The target is a hemerythrin-like domain-containing protein from a hydrothermal vent metagenome.

Target sequence: MGFRLDSKFLTGVSWQDRQHRDVMRNITDLFVAIENGDGSEEMLKLLAFLDEYVVVHFHEEEKVMNICHYPPELAHDHMHDHTAFIIVLSQYRVELELDNSIEQIKIIGLSLRDWLEEHMMRMDKKLGVFLTEMAVA

Starting nanobody, numbered sequentially like the target: QVQLVESGGGLVQAEGSLRLSCLVSGDFNIYASMGWYRQAPGKQREFVARIIALGVINYADSVRGRFTISKDNSKKTLYLQMGSLQPEDTAVYYCRLIQSGDYWGQGTQVTVSS

The predicted pose of the binder on its target:
Amino acid sequence: MGFRLDSKFLTGVSWQDRQHRDVMRNITDLFVAIENGDGSEEMLKLLAFLDEYVVVHFHEEEKVMNICHYPPELAHDHMHDHTAFIIVLSQYRVELELDNSIEQIKIIGLSLRDWLEEHMMRMDKKLGVFLTEMAVA
Amino acid sequence: QVQLVESGGGLVQAEGSLRLSCLVSGDFNIYASMGWYRQAPGKQREFVARIIALGVINYADSVRGRFTISKDNSKKTLYLQMGSLQPEDTAVYYCRLIQSGDYWGQGTQVTVSS
């Protein structure tokens, strides 16, 4: 399919960029569905994808931070973000059980999109630059 | 246990302002969703404003630009600054907290006279 990740989100590390592209595709599918008046199935798909994403993507990043001796302060901030996001996902699942209206789905979707974009641009990019510079050296 | 206590309601003239407060007692999750809802006589309870996890704020269209929601985690307090009040804003205003459970306050009356 022709989905392309905006270049501002690219880290230069192929597995990060592939995983980031996959999550942004799921978010895009959700908002297309909301425009068509039906986002509940796509929100469930996004949440299921994010459950897998935190297992695979976050653990891969945390593992390479440890193996490659990523500076401790940067590693701590990055891992703190990961922990916070896991808690946020749990909170949003509770909220959707109480209110699964299209308006609620849109608000939660916007929150998830904004967090993932910010995390990719700030935390994942820093790690990506670090890993790329190691490979050059 | 969690309890929510609203304050700051009252009688105000149209175009006036009020500030509502909601104090959380008990266990408070800083990622909890907090918001304000209101119920006018004979109407269903309606959404006014909320702050969800990560600090995202949303307003009902009817109050956007006139009301400001904010939260102070250290004081466990949610606020609603209401400006440019109109008679249609007359309602009982309820604080809501969603964390492991769904909690509501007892409500505070806001009456806007013409």

All structures and binding effects here are computed estimates that only experiments could confirm.

## Round 1: A53V

What happens when valine replaces the binder's A53, a CDR2 residue that sits against target V88 and Y92 and hydrogen-bonds to Y92 through its backbone? The substitution is predicted to destabilize the complex severely. No reliable binding pose emerges, perhaps because two extra methyl groups do not fit so close to the target helix.

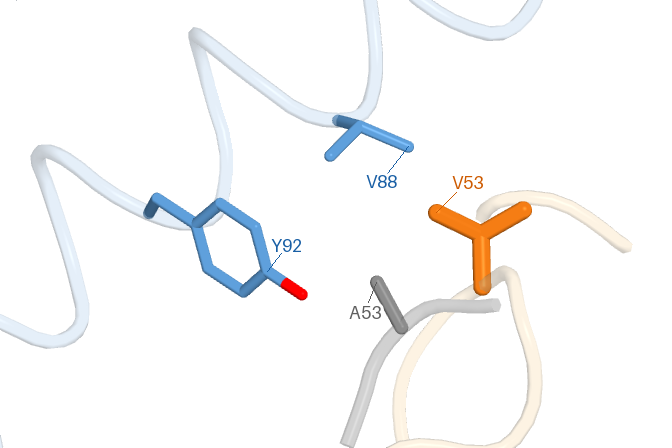
A53V beside target V88 and Y92, with the old side chain gray, the new one orange and target residues blue. Dashes in these pictures mark polar contacts in a single prediction; only those that persist from model to model count as bonds in the text.

## Round 2: L54M

In CDR2, L54 rests on target V88 and W115, so how does the similarly hydrophobic L54M compare? It scores below the template, the best design so far. Its placement is uncertain, but flexible methionine may fill this patch less neatly than branched leucine.

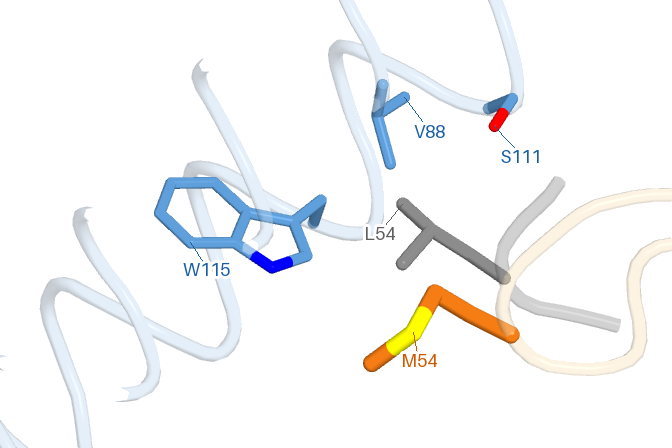
L54M overlaid on the earlier pose, near target V88, S111 and W115.

## Round 3: I52L and I98T

The binder's I52 touches target Y92 and I107, while I98 in CDR3 meets target L98 and makes a backbone hydrogen bond to Q91. What do I52L and I98T do together? They score below the template, with no dependable pose. Threonine may offer target L98 too little hydrophobic surface, though the two effects cannot be separated.

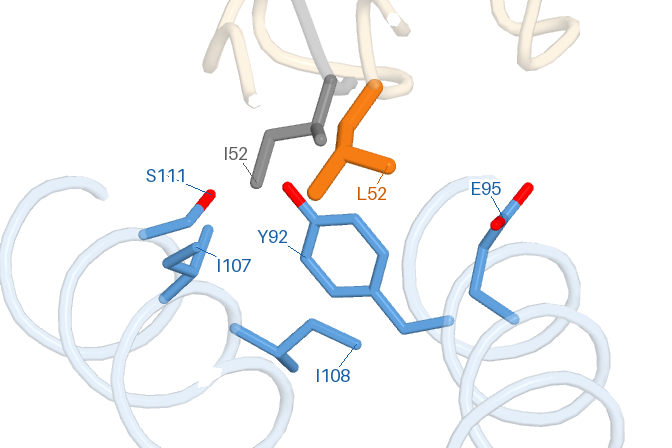
I52L among target Y92, E95, I107, I108 and S111.

## Round 4: A32H

What does A32H do at a CDR1 position that only grazes target Q91? It is predicted to destabilize the complex greatly. The variant's contacts are unresolved, but an imidazole ring could crowd the loop or change its shape.

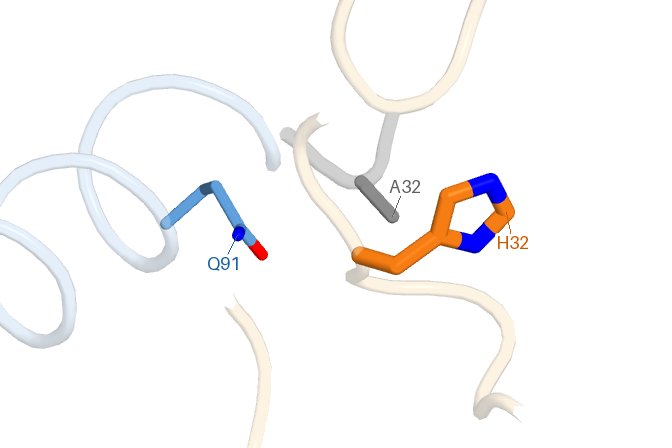
A32H next to target Q91.

## Round 5: Y31D and R96E

Y31 in CDR1 lies across target A84, I87 and V88, and R96 in CDR3 brushes target L98. How do two acids, Y31D and R96E, fare? The pair scores far below the template and cannot be placed reliably. A charge on that nonpolar patch is plausibly costly, and the reversal at 96 may contribute.

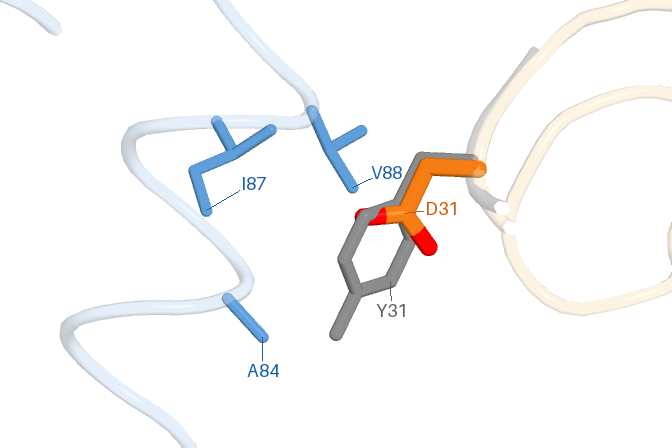
Y31D overlaid on the earlier pose, facing target A84, I87 and V88.

## Round 6: S33I and R96F

With the binder's S33 against target E95 and its R96 just reaching target L98, what comes of the hydrophobic pair S33I and R96F? A large destabilization is predicted. There is no clear pose to explain it, although isoleucine may be an awkward neighbor for a carboxylate.

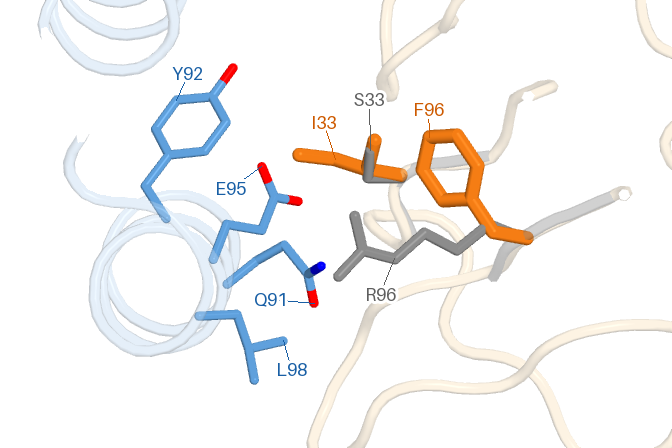
S33I and R96F overlaid on the earlier pose, with target Q91, Y92, E95 and L98.

## Round 7: Y31F and D102E

Y31F removes a hydroxyl from the ring covering target A84, I87 and V88, and D102E lengthens a CDR3 acid that skims target L98. How does the complex respond? This variant scores far below the template. Its pose is uncertain, and the old contacts do not explain so large a loss.

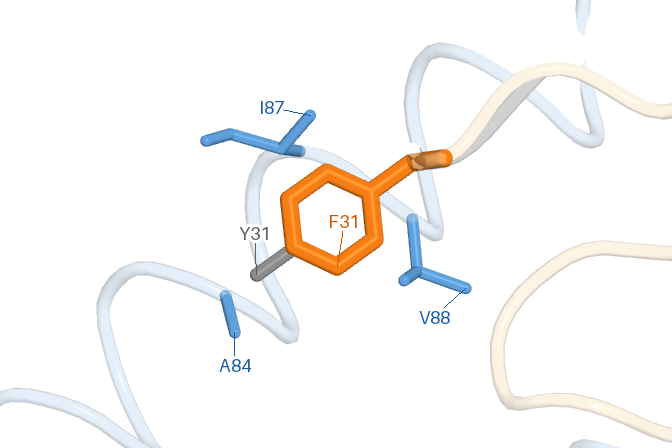
Y31F overlaid on the earlier pose, beside target A84, I87 and V88.

## Round 8: S33H

What if S33H alone puts a polar ring where the CDR1 serine meets target E95? It is predicted to destabilize the complex sharply, leaving no trustworthy pose. Histidine can hydrogen-bond, so its size is the likelier problem.

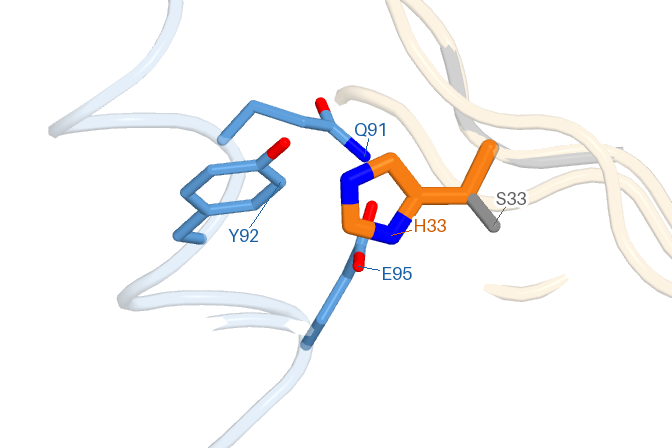
S33H overlaid on the earlier pose, near target Q91, Y92 and E95.

## Round 9: R50V and D102G

R50 in CDR2 hydrogen-bonds to target Q104, while the binder's D102 lightly touches target L98. What follows when R50V and D102G remove both charges? The design scores far below the template and finds no convincing placement. Valine's side chain cannot bond to Q104, and glycine may loosen CDR3, so either could be responsible.

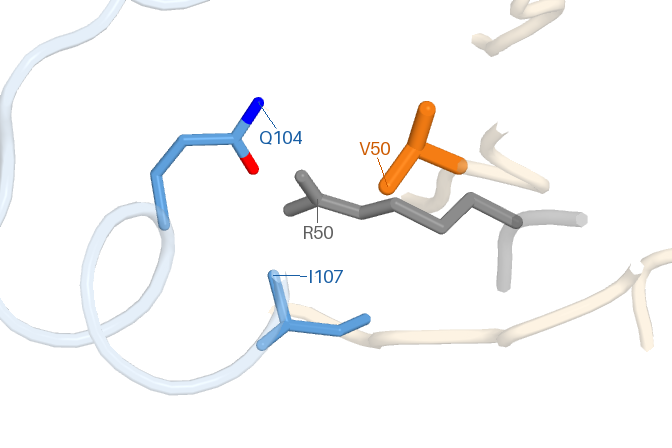
R50V beside target Q104 and I107.

## Round 10: S33D and L54Y

How do S33D, beside target E95, and L54Y, where leucine meets target V88 and W115, work out? They are predicted to destabilize the complex heavily. Without a reliable pose, repulsion between the two acids and crowding by tyrosine both remain possible causes.

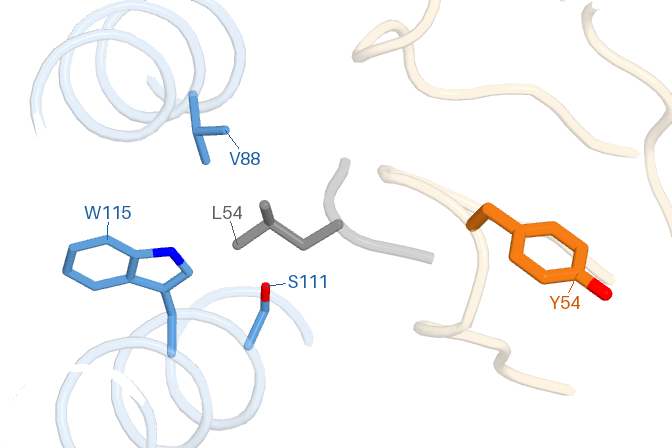
L54Y overlaid on the earlier pose, with target V88, S111 and W115.

## Round 11: N29S

N29 in CDR1 makes only glancing contact with target Q91, so what does N29S change? It scores above the starting design and becomes the new template. S29 has no persistent target contact, so direct interactions do not explain the gain. An effect on loop shape is one possibility.

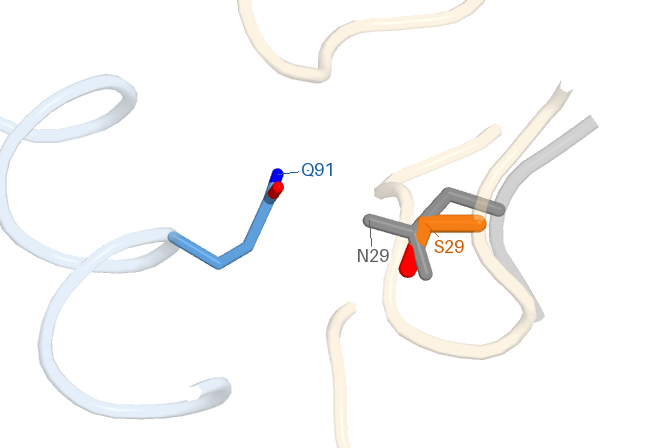
N29S near target Q91.

## Round 12: S33P and A53L

In this template, S33 hydrogen-bonds to target E95, and A53 still nestles against target V88 and Y92. What is the effect of S33P with A53L? The pair scores far below the template, with no settled pose. Proline lacks the bonding hydroxyl, and leucine probably crowds position 53, as suspected for valine.

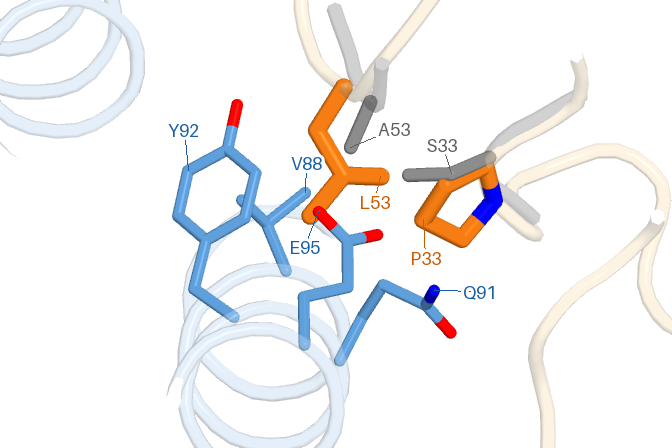
A53L and S33P overlaid on the earlier pose, with target V88, Q91, Y92 and E95.

## Round 13: S33A and V56G

What happens when S33A trims the partner of target E95 and V56G removes the CDR2 side chain resting on target S111? The combination is predicted to destabilize the complex.

The binder shifts, with A33 touching target Q91 and G56 making no lasting contact. Binder Y31 gains a backbone hydrogen bond to Q91 but leaves target A84 and V88. Binder Y37 bonds to E95 and meets target L98, while binder R50 loses a salt bridge to target D99. The new contacts apparently do not repay the losses.

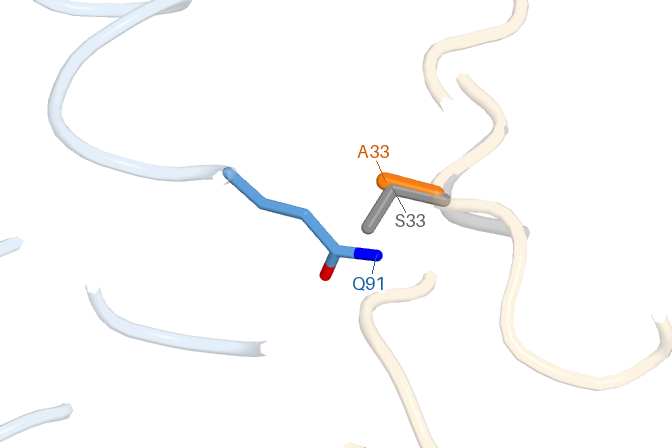
S33A near target Q91, with the old binder overlaid on the new pose.

## Round 14: Y31W and Q99E

Y31W enlarges the ring on target A84, I87 and V88, and Q99E charges a CDR3 residue that grazes target Q91 and V94. Where does this pair land? It scores far below the template. Its contacts are uncertain, but the indole may fit poorly, or the new acid may be unwelcome.

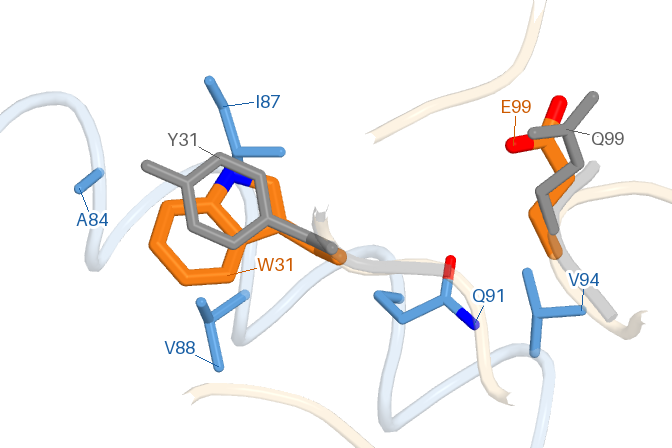
Y31W and Q99E overlaid on the earlier pose, with target A84, I87, V88, Q91 and V94.

## Round 15: I52F and Q99D

The template's I52 sits among target Y92, I107 and I108, while its Q99 skims target Q91 and V94. What do I52F and Q99D bring? They are predicted to destabilize the complex greatly, and no firm pose results. Phenylalanine may be too bulky here, though an acid at 99 is again a suspect.

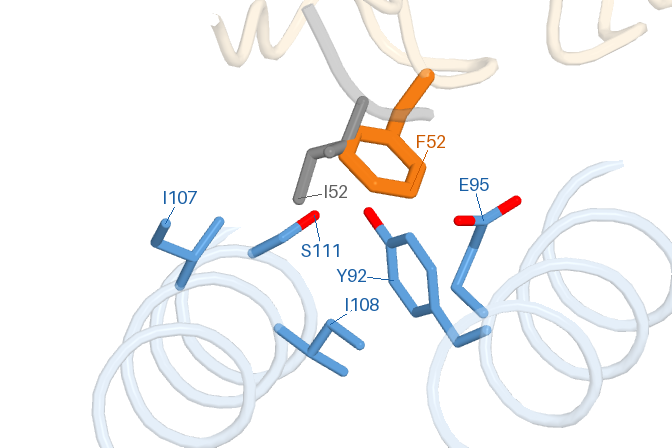
I52F among target Y92, E95, I107, I108 and S111.

## Round 16: S33T and I52L

What about S33T, at the hydrogen bond to target E95, together with I52L, at the contact with target Y92, I107 and I108? The pair is predicted to stabilize the complex and joins N29S in the template.

T33 keeps the E95 bond and L52 touches Y92 and I107, although binder R50 loses its salt bridge to target D99. Similar chemistry in a different shape may fit better, but neither substitution can be credited alone. The result also casts suspicion on I98T in round 3.

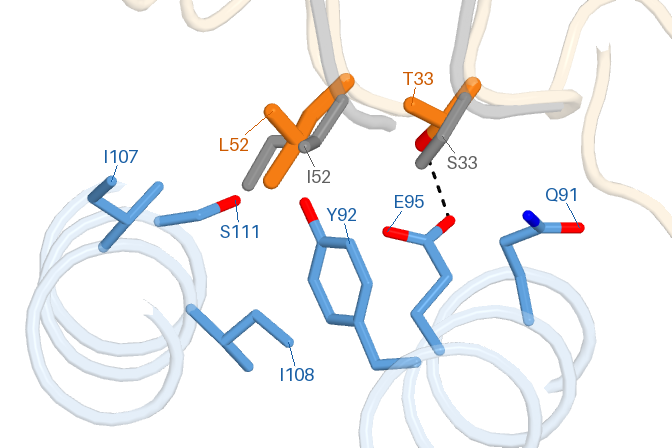
I52L and S33T with target Q91, Y92, E95, I107, I108 and S111.

## Round 17: R50K and V56T

Binder R50 bonds to target Q104, and binder V56 leans on target S111. How do R50K and V56T compare? Together they score above the template, and both are kept.

K50 preserves the Q104 bond. T56 touches target I107 and S111 and hydrogen-bonds to the latter, while binder L52 now reaches target I108. A valine-shaped residue with a hydroxyl plausibly suits this partly polar spot, though lysine may share the credit.

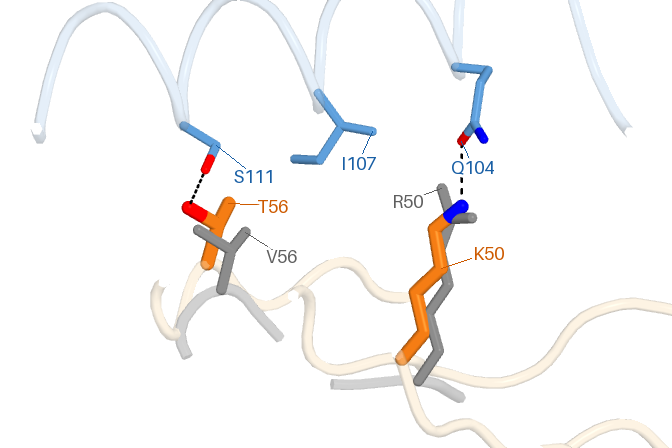
V56T and R50K beside target Q104, I107 and S111.

## What this target wants

The best design carries N29S, S33T, R50K, I52L and V56T. It scores far above the start, with a confidently modelled interface.

Final sequence: QVQLVESGGGLVQAEGSLRLSCLVSGDFSIYATMGWYRQAPGKQREFVAKILALGTINYADSVRGRFTISKDNSKKTLYLQMGSLQPEDTAVYYCRLIQSGDYWGQGTQVTVSS

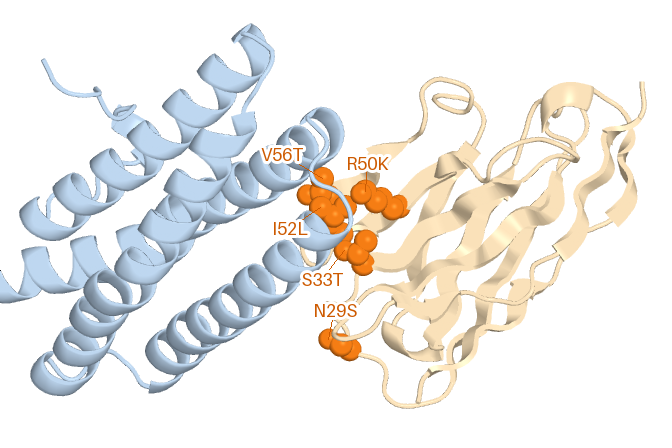
The final complex, with the target pale blue, the binder pale orange and side chains that differ from the start as orange spheres.

The predictions favor closely fitted hydrophobic contacts along the target's helices. Binder Y31 covers target A84, I87 and V88. In CDR2, L52 meets target Y92, I107 and I108, a small A53 fits against target V88 and Y92, and L54 meets target V88 and W115. Binder N58 adds contact with target I107, while binder I98 and D102 rest on target L98.

Around these, the predictions favor well-placed hydrogen bonds: threonine at binder position 33 for target E95, a long donor such as lysine at 50 for target Q104, threonine at 56 for target S111, and the backbone at 98 for target Q91. Serine is preferred to asparagine at 29, despite lacking a steady contact.

They disfavor a larger residue at binder position 53, histidine at 32 or 33, and methionine at 54. Replacing Y31, putting an acid at binder position 99 or stripping back 33 and 56 also looks unfavorable, though that evidence comes only from paired substitutions.